The target is an anti-sigma factor antagonist from Pseudonocardiaceae.

Target sequence: MVGELLEVKPLRDVSGARVLGLAGEVDLSTAPTLEKAILAALTEVNGKKLVVDMAEVTFLASAGMSALIAGRERAVEKGVEMVIAATPHGAAYRSLEIAGLIEVLSVQQEVAPPV

Starting binder sequence: SLKEFLKYLKEILKSPNKKKRVEEFFSDKEKLKKFKEGFEEFKKVREEAIKNGDLEALARYYPVIDILALYEKIQQ

This is the structural model for those sequences.
């Protein structure tokens, strides 16, 4: 896609969760990349938890919210807990908050909250 | 009507010059008033949709969210 500005980082493990890091913009053109990345990550979950880390996401449109919802539905199918990490003053958190999806998508402020 | 308002927002979002149209939209006193009214209705729908788990009802108002997100991005 010309002008695609979403980076999908290599999967990493933090405190028993698999972390999918993202940076840049999620809009109509890049939302398919986000959805594919989540679905791929779900095939490799070792600890039954996936964290979609959106702290470096600078723009999140409704197409990206649809991708996150689709990813959550697949995670439920596979018995995987999926959560979203986003900072409160970040673009992803604000968009999700306006949409009312903070609780629905289990949005948290940290990748690996204290036990 | 709210339905016609949402359709208009969708047309802006599909436009190749959407950034300019969003800037003009929020500079227009009457359109800003209509957006504020639509946003208040969206908040009511959002509250009910979350209570009922009705994500389809929420998605109907996504153009409101997208217009605001784009405007805020432009202002940064």
């Amino acid at each position: 896609m010309v002008g695609e500005l979403l980076e999908v980082k290599p999967l990493r493990d933090v405190s028993g969760a698999r972390v999918l890091g993202l940076a840049g913009e999620v809009d109509l053109s890049t939302a398919p990349t986000l959805e594919k990345a989540i679905l791929a990550a779900l095939t490799e979950v070792n600890g039954k938890k996936l964290v979609v880390d959106m702290a470096e996401v600078t723009f999140l449109a409704s197409a990206g919210m649809s991708a996150l919802i689709a990813g959550r539905e697949r995670a439920v199918e596979k018995g995987v807990e999926m959560v979203i990490a986003a900072t409160p003053h970040g673009a992803a958190y604000r968009s999700l908050e306006i949409a009312g999806l903070i609780e629905v998508l289990s949005v948290q402020q940290e990748v690996a909250p204290p036990v | 009507s709210l339905k016609e308002f949402l359709k208009y927002l969708k047309e802006i979002l599909k436009s190749p010059n959407k950034k300019k149209r969003v800037e003009e939209f929020f500079s227009d006193k009457e359109k800003l008033k209509k957006f504020k009214e639509g946003f208040e209705e969206f908040k009511k729908v959002r509250e009910e949709a979350i209570k009922n788990g009705d994500l389809e009802a929420l998605a109907r108002y996504y153009p409101v969210i997208d217009i605001l997100a784009l405007y805020e991005k432009i202002q940064q």

Every structure and every effect on binding described here is computed, not measured.

## Variant 1: positions 42 and 66

Mutating the binder's phenylalanine 42 to asparagine and aspartate 66 to glycine is expected to hurt binding severely. In the starting design, the first parent sequence, Phe42 rests on target Ile98, while Asp66 hydrogen-bonds to both the backbone and side chain of target Ser62. The variant cannot be placed reliably on the target. Losing either contact could be responsible, as could a helix loosened by glycine, and neither mutation is kept.

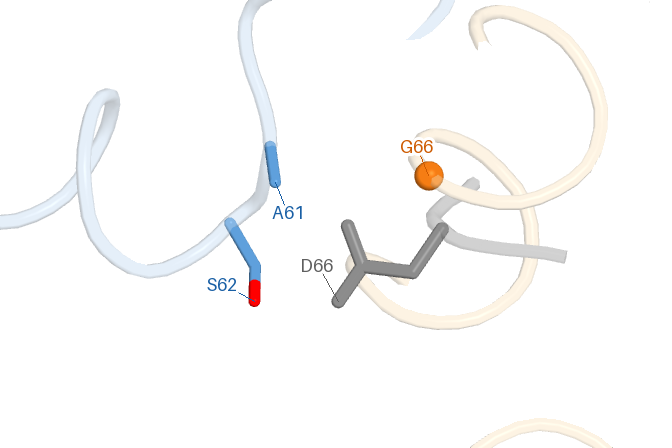
Aspartate 66 to glycine beside target Ala61 and Ser62, with the old side chain in gray, the new residue in orange and target residues in blue. In every panel, a dashed line is a polar contact in that particular model; the text goes by what most predictions agree on, which may be fewer bonds.

## Variant 2: position 69

Alanine 69 to isoleucine is expected to help. From the binder's fourth helix, alanine touches only target Phe59, whereas isoleucine also reaches target Ser95. The larger branched side chain probably fills spare room between a target loop and helix. Nearby, binder Ile65 gains contact with target Ile98, while binder Phe42 and Glu72 lose some packing. Ile69 enters the parent sequence.

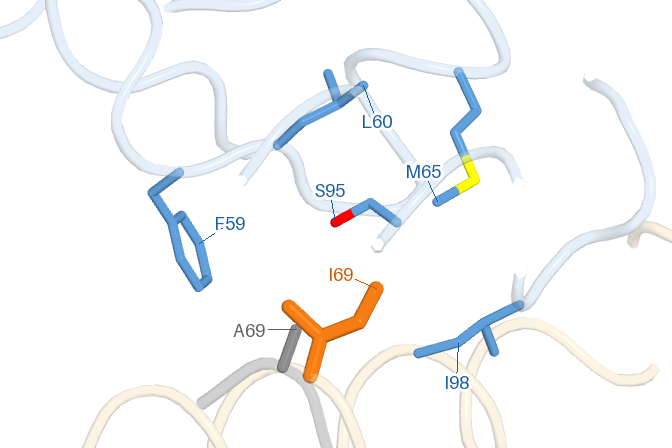
Alanine 69 to isoleucine, with target Phe59, Ser95 and Ile98.

## Variant 3: position 72

Changing glutamate 72 to tryptophan is expected to hurt badly. The glutamate forms a salt bridge with target Arg94; the indole lies against that arginine but cannot balance its charge. Binder Arg46 also switches its backbone partner from target Ile98 to Ala99, and binder Leu58 leaves target Leu101. The lost charge pair is the simplest explanation, and Glu72 stays.

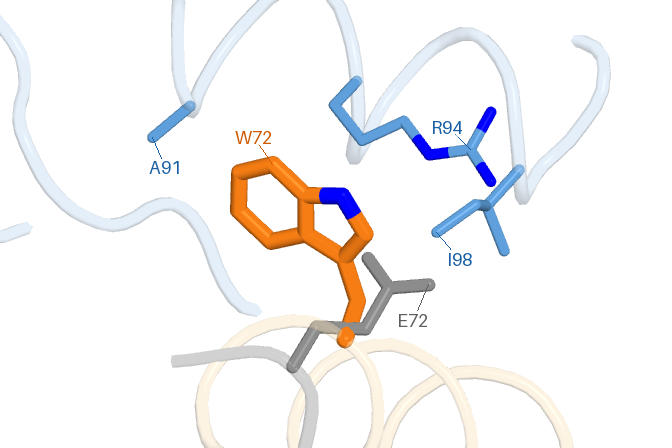
Glutamate 72 to tryptophan, with target Ala91, Arg94 and Ile98.

## Variant 4: positions 55 and 58

Together, leucine 55 to aspartate and leucine 58 to alanine are expected to hurt greatly. These leucines, early in the binder's fourth helix, cover target Ile69 and Leu101, respectively. Asp55 instead brings a negative charge close to target Glu73, and Ala58 makes no lasting contact. Repulsion and lost hydrophobic burial may both contribute, and the parent sequence keeps its leucines.

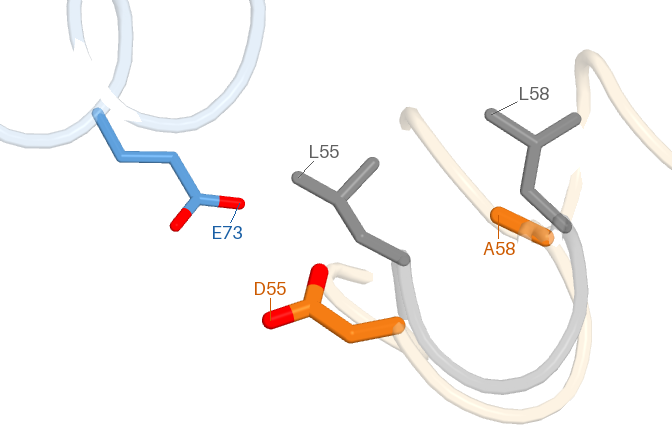
Leucine 55 to aspartate and leucine 58 to alanine near target Glu73, with the old binder laid onto the new pose.

## Variant 5: position 72

Shortening glutamate 72 to aspartate is expected to hurt. The salt bridge with target Arg94 survives, and Asp72 also touches target Ile98, but binder Leu58 and Ile65 lose their respective contacts with target Leu101 and Ile98. A shorter acid may reach the arginine only at some cost to packing elsewhere. Glutamate is retained.

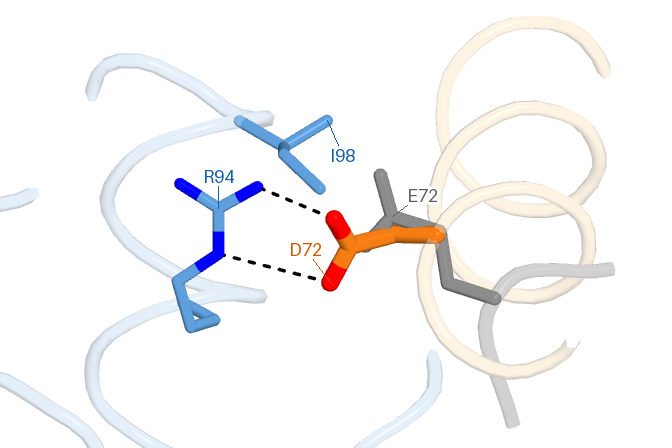
Glutamate 72 to aspartate, with target Arg94 and Ile98.

## Variant 6: position 62

Tyrosine 62 to phenylalanine is expected to leave binding essentially unchanged. Either ring, projecting from the binder's fourth helix, lies against target Ser62, which suggests that the tyrosine hydroxyl adds little in this setting. The parent sequence keeps Tyr62.

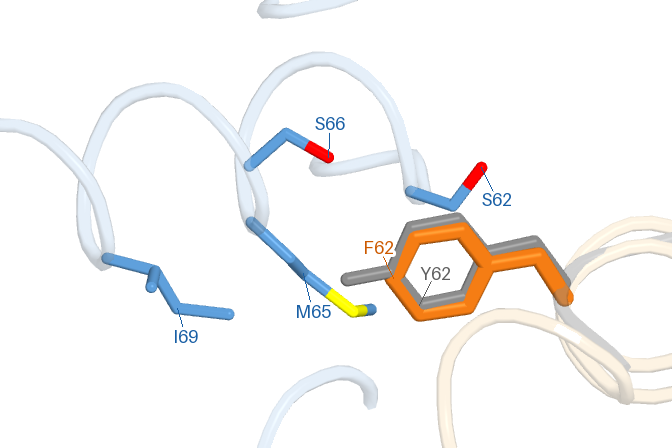
Tyrosine 62 to phenylalanine, with target Ser62, Met65, Ser66 and Ile69.

## Variant 7: position 69

Mutating isoleucine 69 to tyrosine is expected to hurt severely. The isoleucine fits against target Phe59 and Ser95, but with tyrosine no dependable bound arrangement emerges. A long, rigid ring may be too much for this space, though there are no trustworthy new contacts to confirm that. The binder retains Ile69.

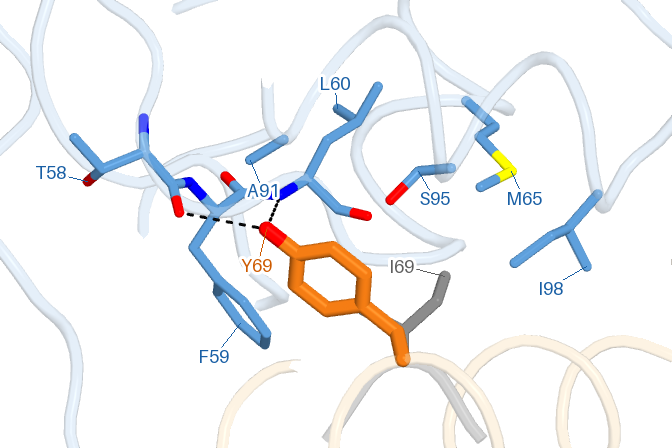
Isoleucine 69 to tyrosine, with target Phe59, Met65, Ser95 and Ile98.

## Variant 8: position 73

The mutation of lysine 73 to histidine is expected to help. Near the binder's C terminus, lysine both touches target Phe59 and forms a salt bridge with target Glu25. Histidine keeps only the Phe59 contact. Its compact ring may suit the aromatic neighbor better, and an exposed salt bridge from a flexible lysine is often worth little. His73 is carried forward.

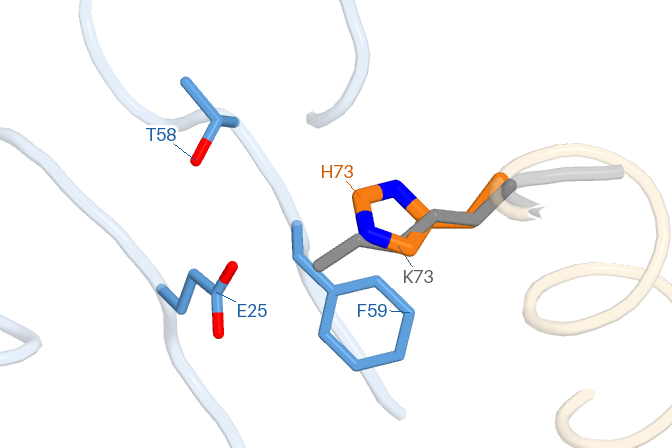
Lysine 73 to histidine, with target Glu25, Thr58 and Phe59.

## Variant 9: positions 29 and 42

Lysine 29 to glutamate and phenylalanine 42 to tyrosine, both in the binder's third helix, are jointly expected to help. Position 29 has no persistent target contact in either form. Phe42 only grazes target Ile98 and Ala99, whereas Tyr42 sits against Ala99 and hydrogen-bonds to its backbone.

Binder Arg46 moves its hydrogen bond from target Ile98 to Ala99, while binder Ile50 and Leu58 release target Gly100 and Leu101. The new hydroxyl is a plausible source of the gain, although the two mutations are not separated here. Both join the parent sequence.

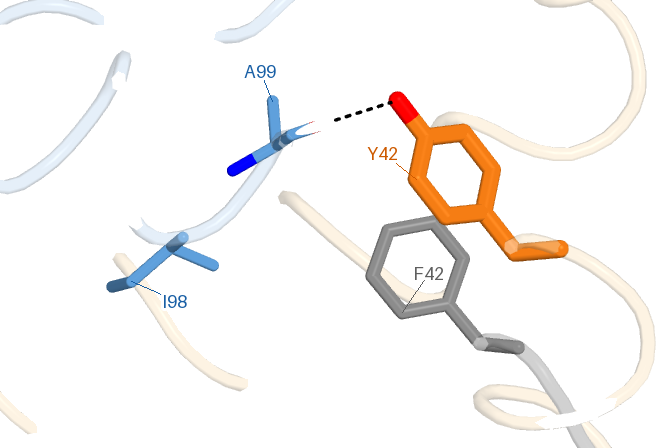
Phenylalanine 42 to tyrosine, with target Ile98 and Ala99.

## Variant 10: positions 62 and 73

Combining tyrosine 62 to threonine with histidine 73 to methionine is expected to hurt greatly. Binder position 62 still touches target Ser62, and position 73 still touches target Phe59, so the contacts do not explain the result. Each mutation removes a flat ring, which may matter for fit. Neither is adopted.

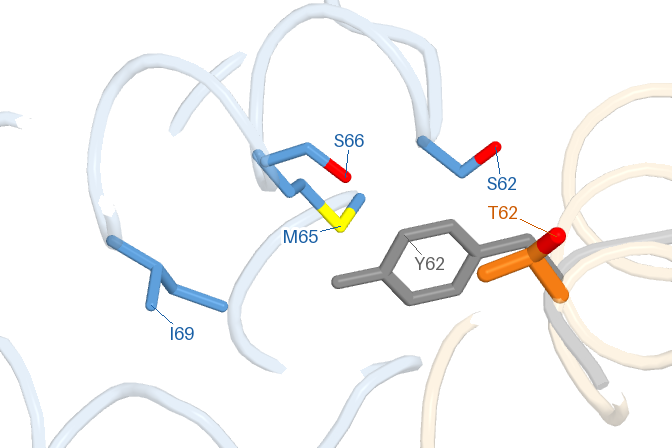
Tyrosine 62 to threonine, with target Ser62, Met65, Ser66 and Ile69.

## Variant 11: positions 46 and 62

Arginine 46 to asparagine, paired with tyrosine 62 to threonine, is expected to hurt badly. Arg46 hydrogen-bonds to the backbone of target Ala99 and lies against Gly100; the shorter asparagine holds neither. Thr62 still meets target Ser62, but the binder shifts, pulling its Tyr42 off target Ala99 and its Ile50 off target Val104. The third helix appears to lose its hold, and both mutations are discarded.

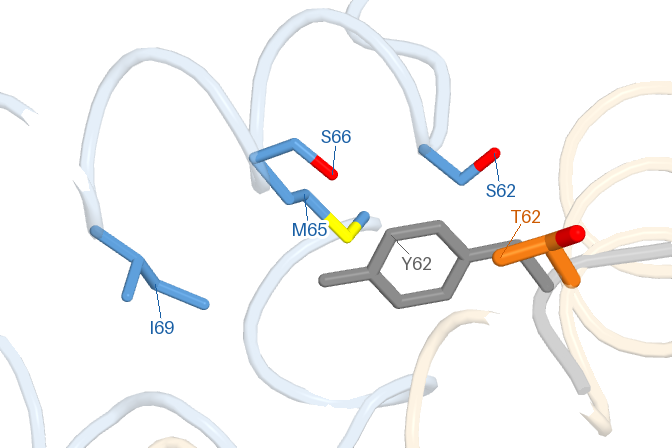
Tyrosine 62 to threonine in this double variant, with target Ser62, Met65, Ser66 and Ile69.

## Variant 12: positions 42 and 62

Changing tyrosine 42 to histidine and tyrosine 62 to asparagine is expected to hurt substantially. His42 loses the packing and hydrogen bond at target Ala99, probably for lack of reach, and binder Arg46 leaves target Gly100. Asn62 trades packing against target Ser62 for a backbone hydrogen bond. New contacts from binder Ala59 to target Ser66 and Ile69 apparently do not compensate, and both tyrosines remain.

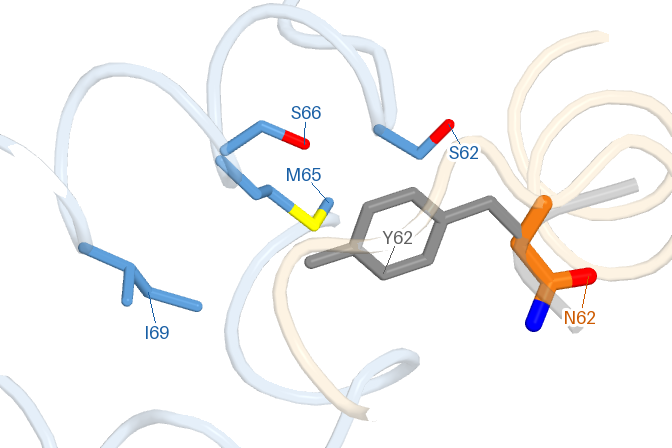
Tyrosine 62 to asparagine, with target Ser62, Met65, Ser66 and Ile69.

## Variant 13: positions 3 and 65

Together, lysine 3 to glutamate and isoleucine 65 to leucine are expected to help. Position 3, in the binder's first helix, makes no stable target contact before or after. Ile65 touches target Ile98 and Ala99, while Leu65 keeps only Ala99. However, binder Leu58 regains target Leu101, and binder Tyr62 extends to target Ser66.

Leucine's different branching may let the fourth helix settle better, even though binder Glu56 now approaches the like-charged target Glu73. A contribution from binder Glu3 cannot be excluded, and both mutations pass into the parent sequence.

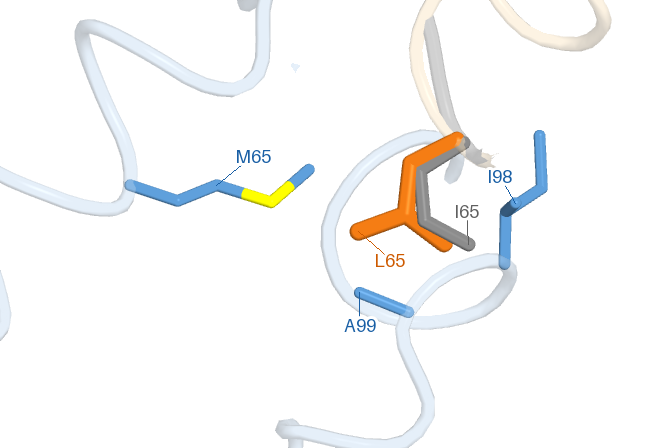
Isoleucine 65 to leucine, with target Met65, Ile98 and Ala99.

## Variant 14: position 69

Isoleucine 69 to tryptophan is expected to hurt severely. In the parent sequence, the isoleucine touches target Phe59, Ser95 and Ile98. Tryptophan gives up Phe59 but adds target Ala61, Ser62 and Met65, along with a hydrogen bond to the Ser95 backbone. Broader contact need not mean a better fit: as with tyrosine, the ring may be too bulky for this site. Isoleucine stays.

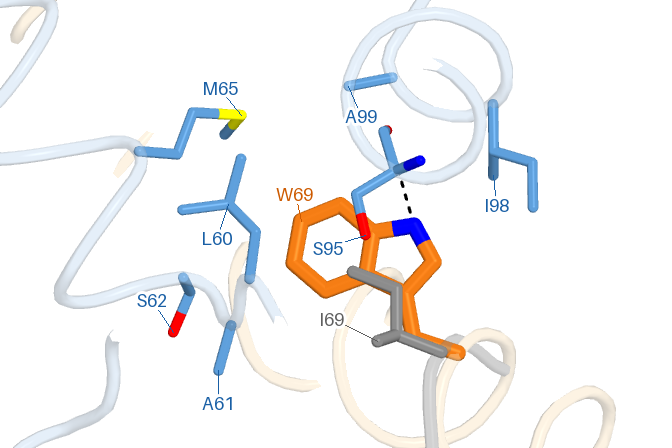
Isoleucine 69 to tryptophan, with target Ala61, Ser62, Met65, Ser95 and Ile98.

## Variant 15: position 46

On its own, arginine 46 to asparagine is expected to hurt greatly. The arginine's contacts with target Ala99 and Gly100 vanish, the binder moves, and its Tyr42 and Ile50 again disengage. New hydrogen bonds, from binder Lys43 to the target Ile98 backbone and from binder Tyr62 to target Ser66, do not offset this. The single mutation suggests that Arg46 positions its neighbors as well as making contacts itself, and the arginine is kept.

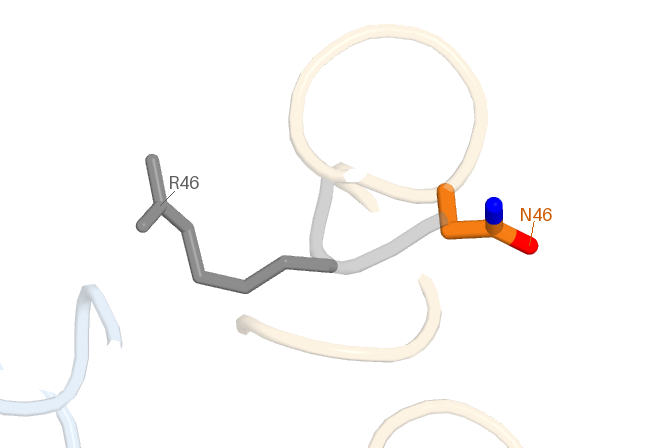
Arginine 46 to asparagine, with the old binder laid onto the new pose and no target residue near enough to draw.

## Variant 16: positions 42 and 62

Mutating tyrosine 42 to phenylalanine and tyrosine 62 to phenylalanine is expected to hurt badly. Phe42 still touches target Ala99 but cannot hydrogen-bond to it, and binder Arg46 returns to the backbone of target Ile98. Phe62 keeps target Ser62 and loses Ser66. Because Phe62 is neutral in variant 6, the missing hydroxyl at position 42 is the likelier cause, although that comparison uses an earlier parent sequence. Neither mutation is retained.

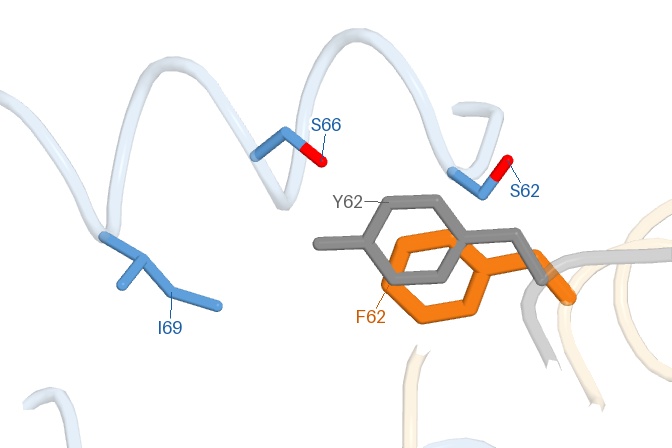
Tyrosine 62 to phenylalanine, with target Ser62, Ser66 and Ile69.

## Variant 17: positions 46 and 65

Arginine 46 to valine, combined with leucine 65 to isoleucine, is expected to hurt substantially. Valine merely brushes target Ala99, and its side chain cannot replace the arginine's hydrogen bond. Position 65 still meets Ala99, but the binder shifts, separating its Leu58 from target Leu101 and its Tyr62 from target Ser62. This fits an anchoring role for Arg46, though the isoleucine may add to the cost. The parent sequence stands.

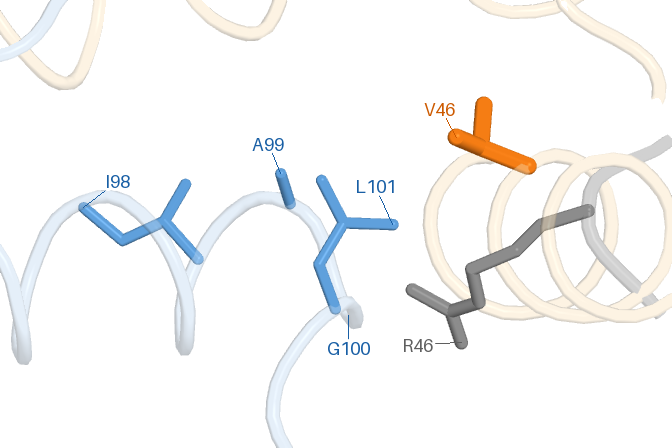
Arginine 46 to valine, with target Ile98, Ala99, Gly100 and Leu101.

## Variant 18: positions 65 and 73

Returning leucine 65 to isoleucine and histidine 73 to lysine is expected to hurt greatly. Ile65 adds target Met65 to the Ala99 contact, and Lys73 recovers the salt bridge with target Glu25 while still touching Phe59. Binder Leu58, however, loses target Leu101. These contacts hardly explain so large an effect, but its direction agrees with variants 8 and 13. Leu65 and His73 remain.

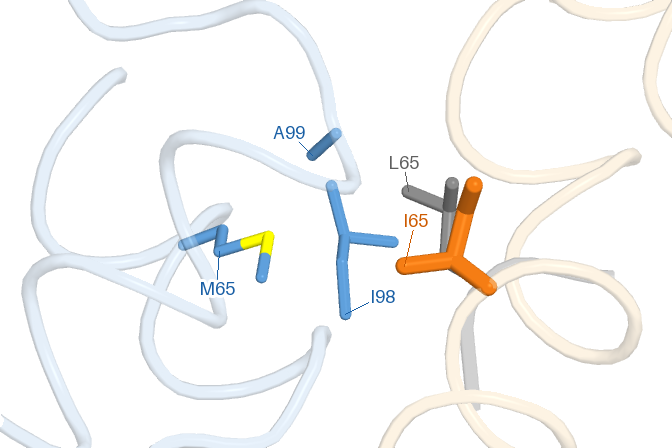
Leucine 65 to isoleucine, with target Met65, Ile98 and Ala99.

## Variant 19: positions 62 and 72

The pairing of tyrosine 62 to glutamine with glutamate 72 to serine is expected to hurt severely. Gln62 stays against target Ser62 and hydrogen-bonds to Ser66, replacing the ring's packing there. Ser72 forfeits the salt bridge with target Arg94 and only skims Ile98. Binder Phe39 and Leu58 also lose their hydrophobic contacts. The missing ring and the missing charge may both matter, and the variant is set aside.

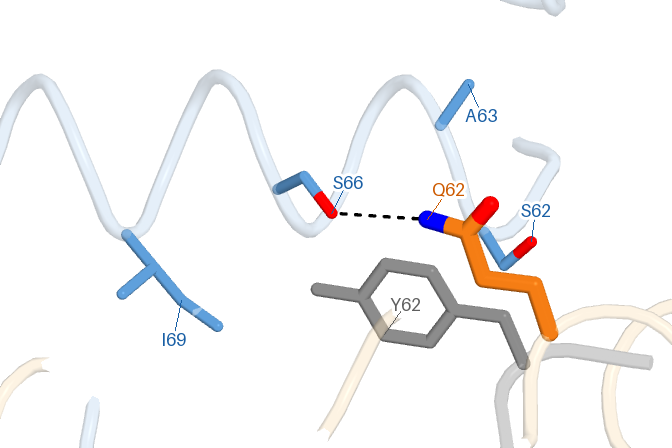
Tyrosine 62 to glutamine, with target Ser62, Ala63, Ser66 and Ile69.

## What the predictions favor

The best design is variant 13, which is predicted to bind far better than the start and differs from it by Glu3, Glu29, Tyr42, Leu65, Ile69 and His73.

Final binder sequence: SLEEFLKYLKEILKSPNKKKRVEEFFSDEEKLKKFKEGFEEYKKVREEAIKNGDLEALARYYPVLDILILYEHIQQ

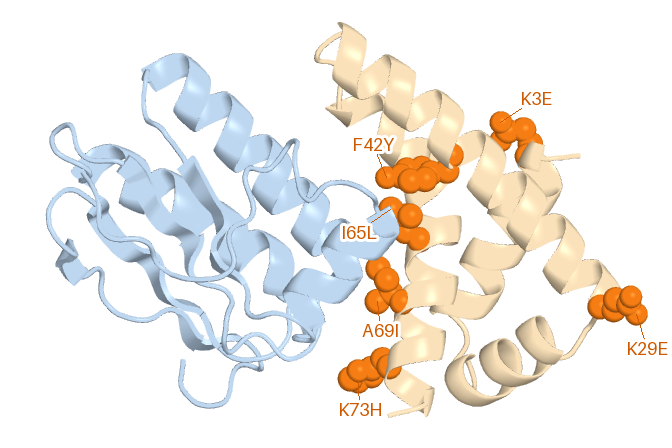
The whole final complex, with the target in pale blue, the binder in pale orange and side chains that differ from the start as orange spheres.

The predictions favor a binder whose third helix reaches the backbone of target Ala99 with long hydrogen-bond donors, Tyr42 and Arg46. Hydrophobic Phe39 and Ile50 flank them, covering target Ile98 and Val104.

Along the fourth helix, they favor leucines at 55, 58 and 65 against target Ile69, Leu101 and Ala99, and a medium-sized aliphatic side chain at 69 among target Phe59, Ser95 and Ile98. Rings appear preferred at 62, against target Ser62, and at 73, where histidine meets target Phe59. Binder Asp66 supplies hydrogen bonds to target Ser62, and binder Glu72 has the charge and length for target Arg94. The evidence for binder positions 42, 55, 58, 65 and 66 comes only from paired mutations, and Phe39 and Ile50 are untested.

The predictions disfavor short side chains at binder position 46, large aromatics at 69, loss of the hydroxyl at 42 or the charge at 72, and probably an acid at 55 beside target Glu73. Across this surface they appear to reward side chains of suitable reach and shape more than additional contacts.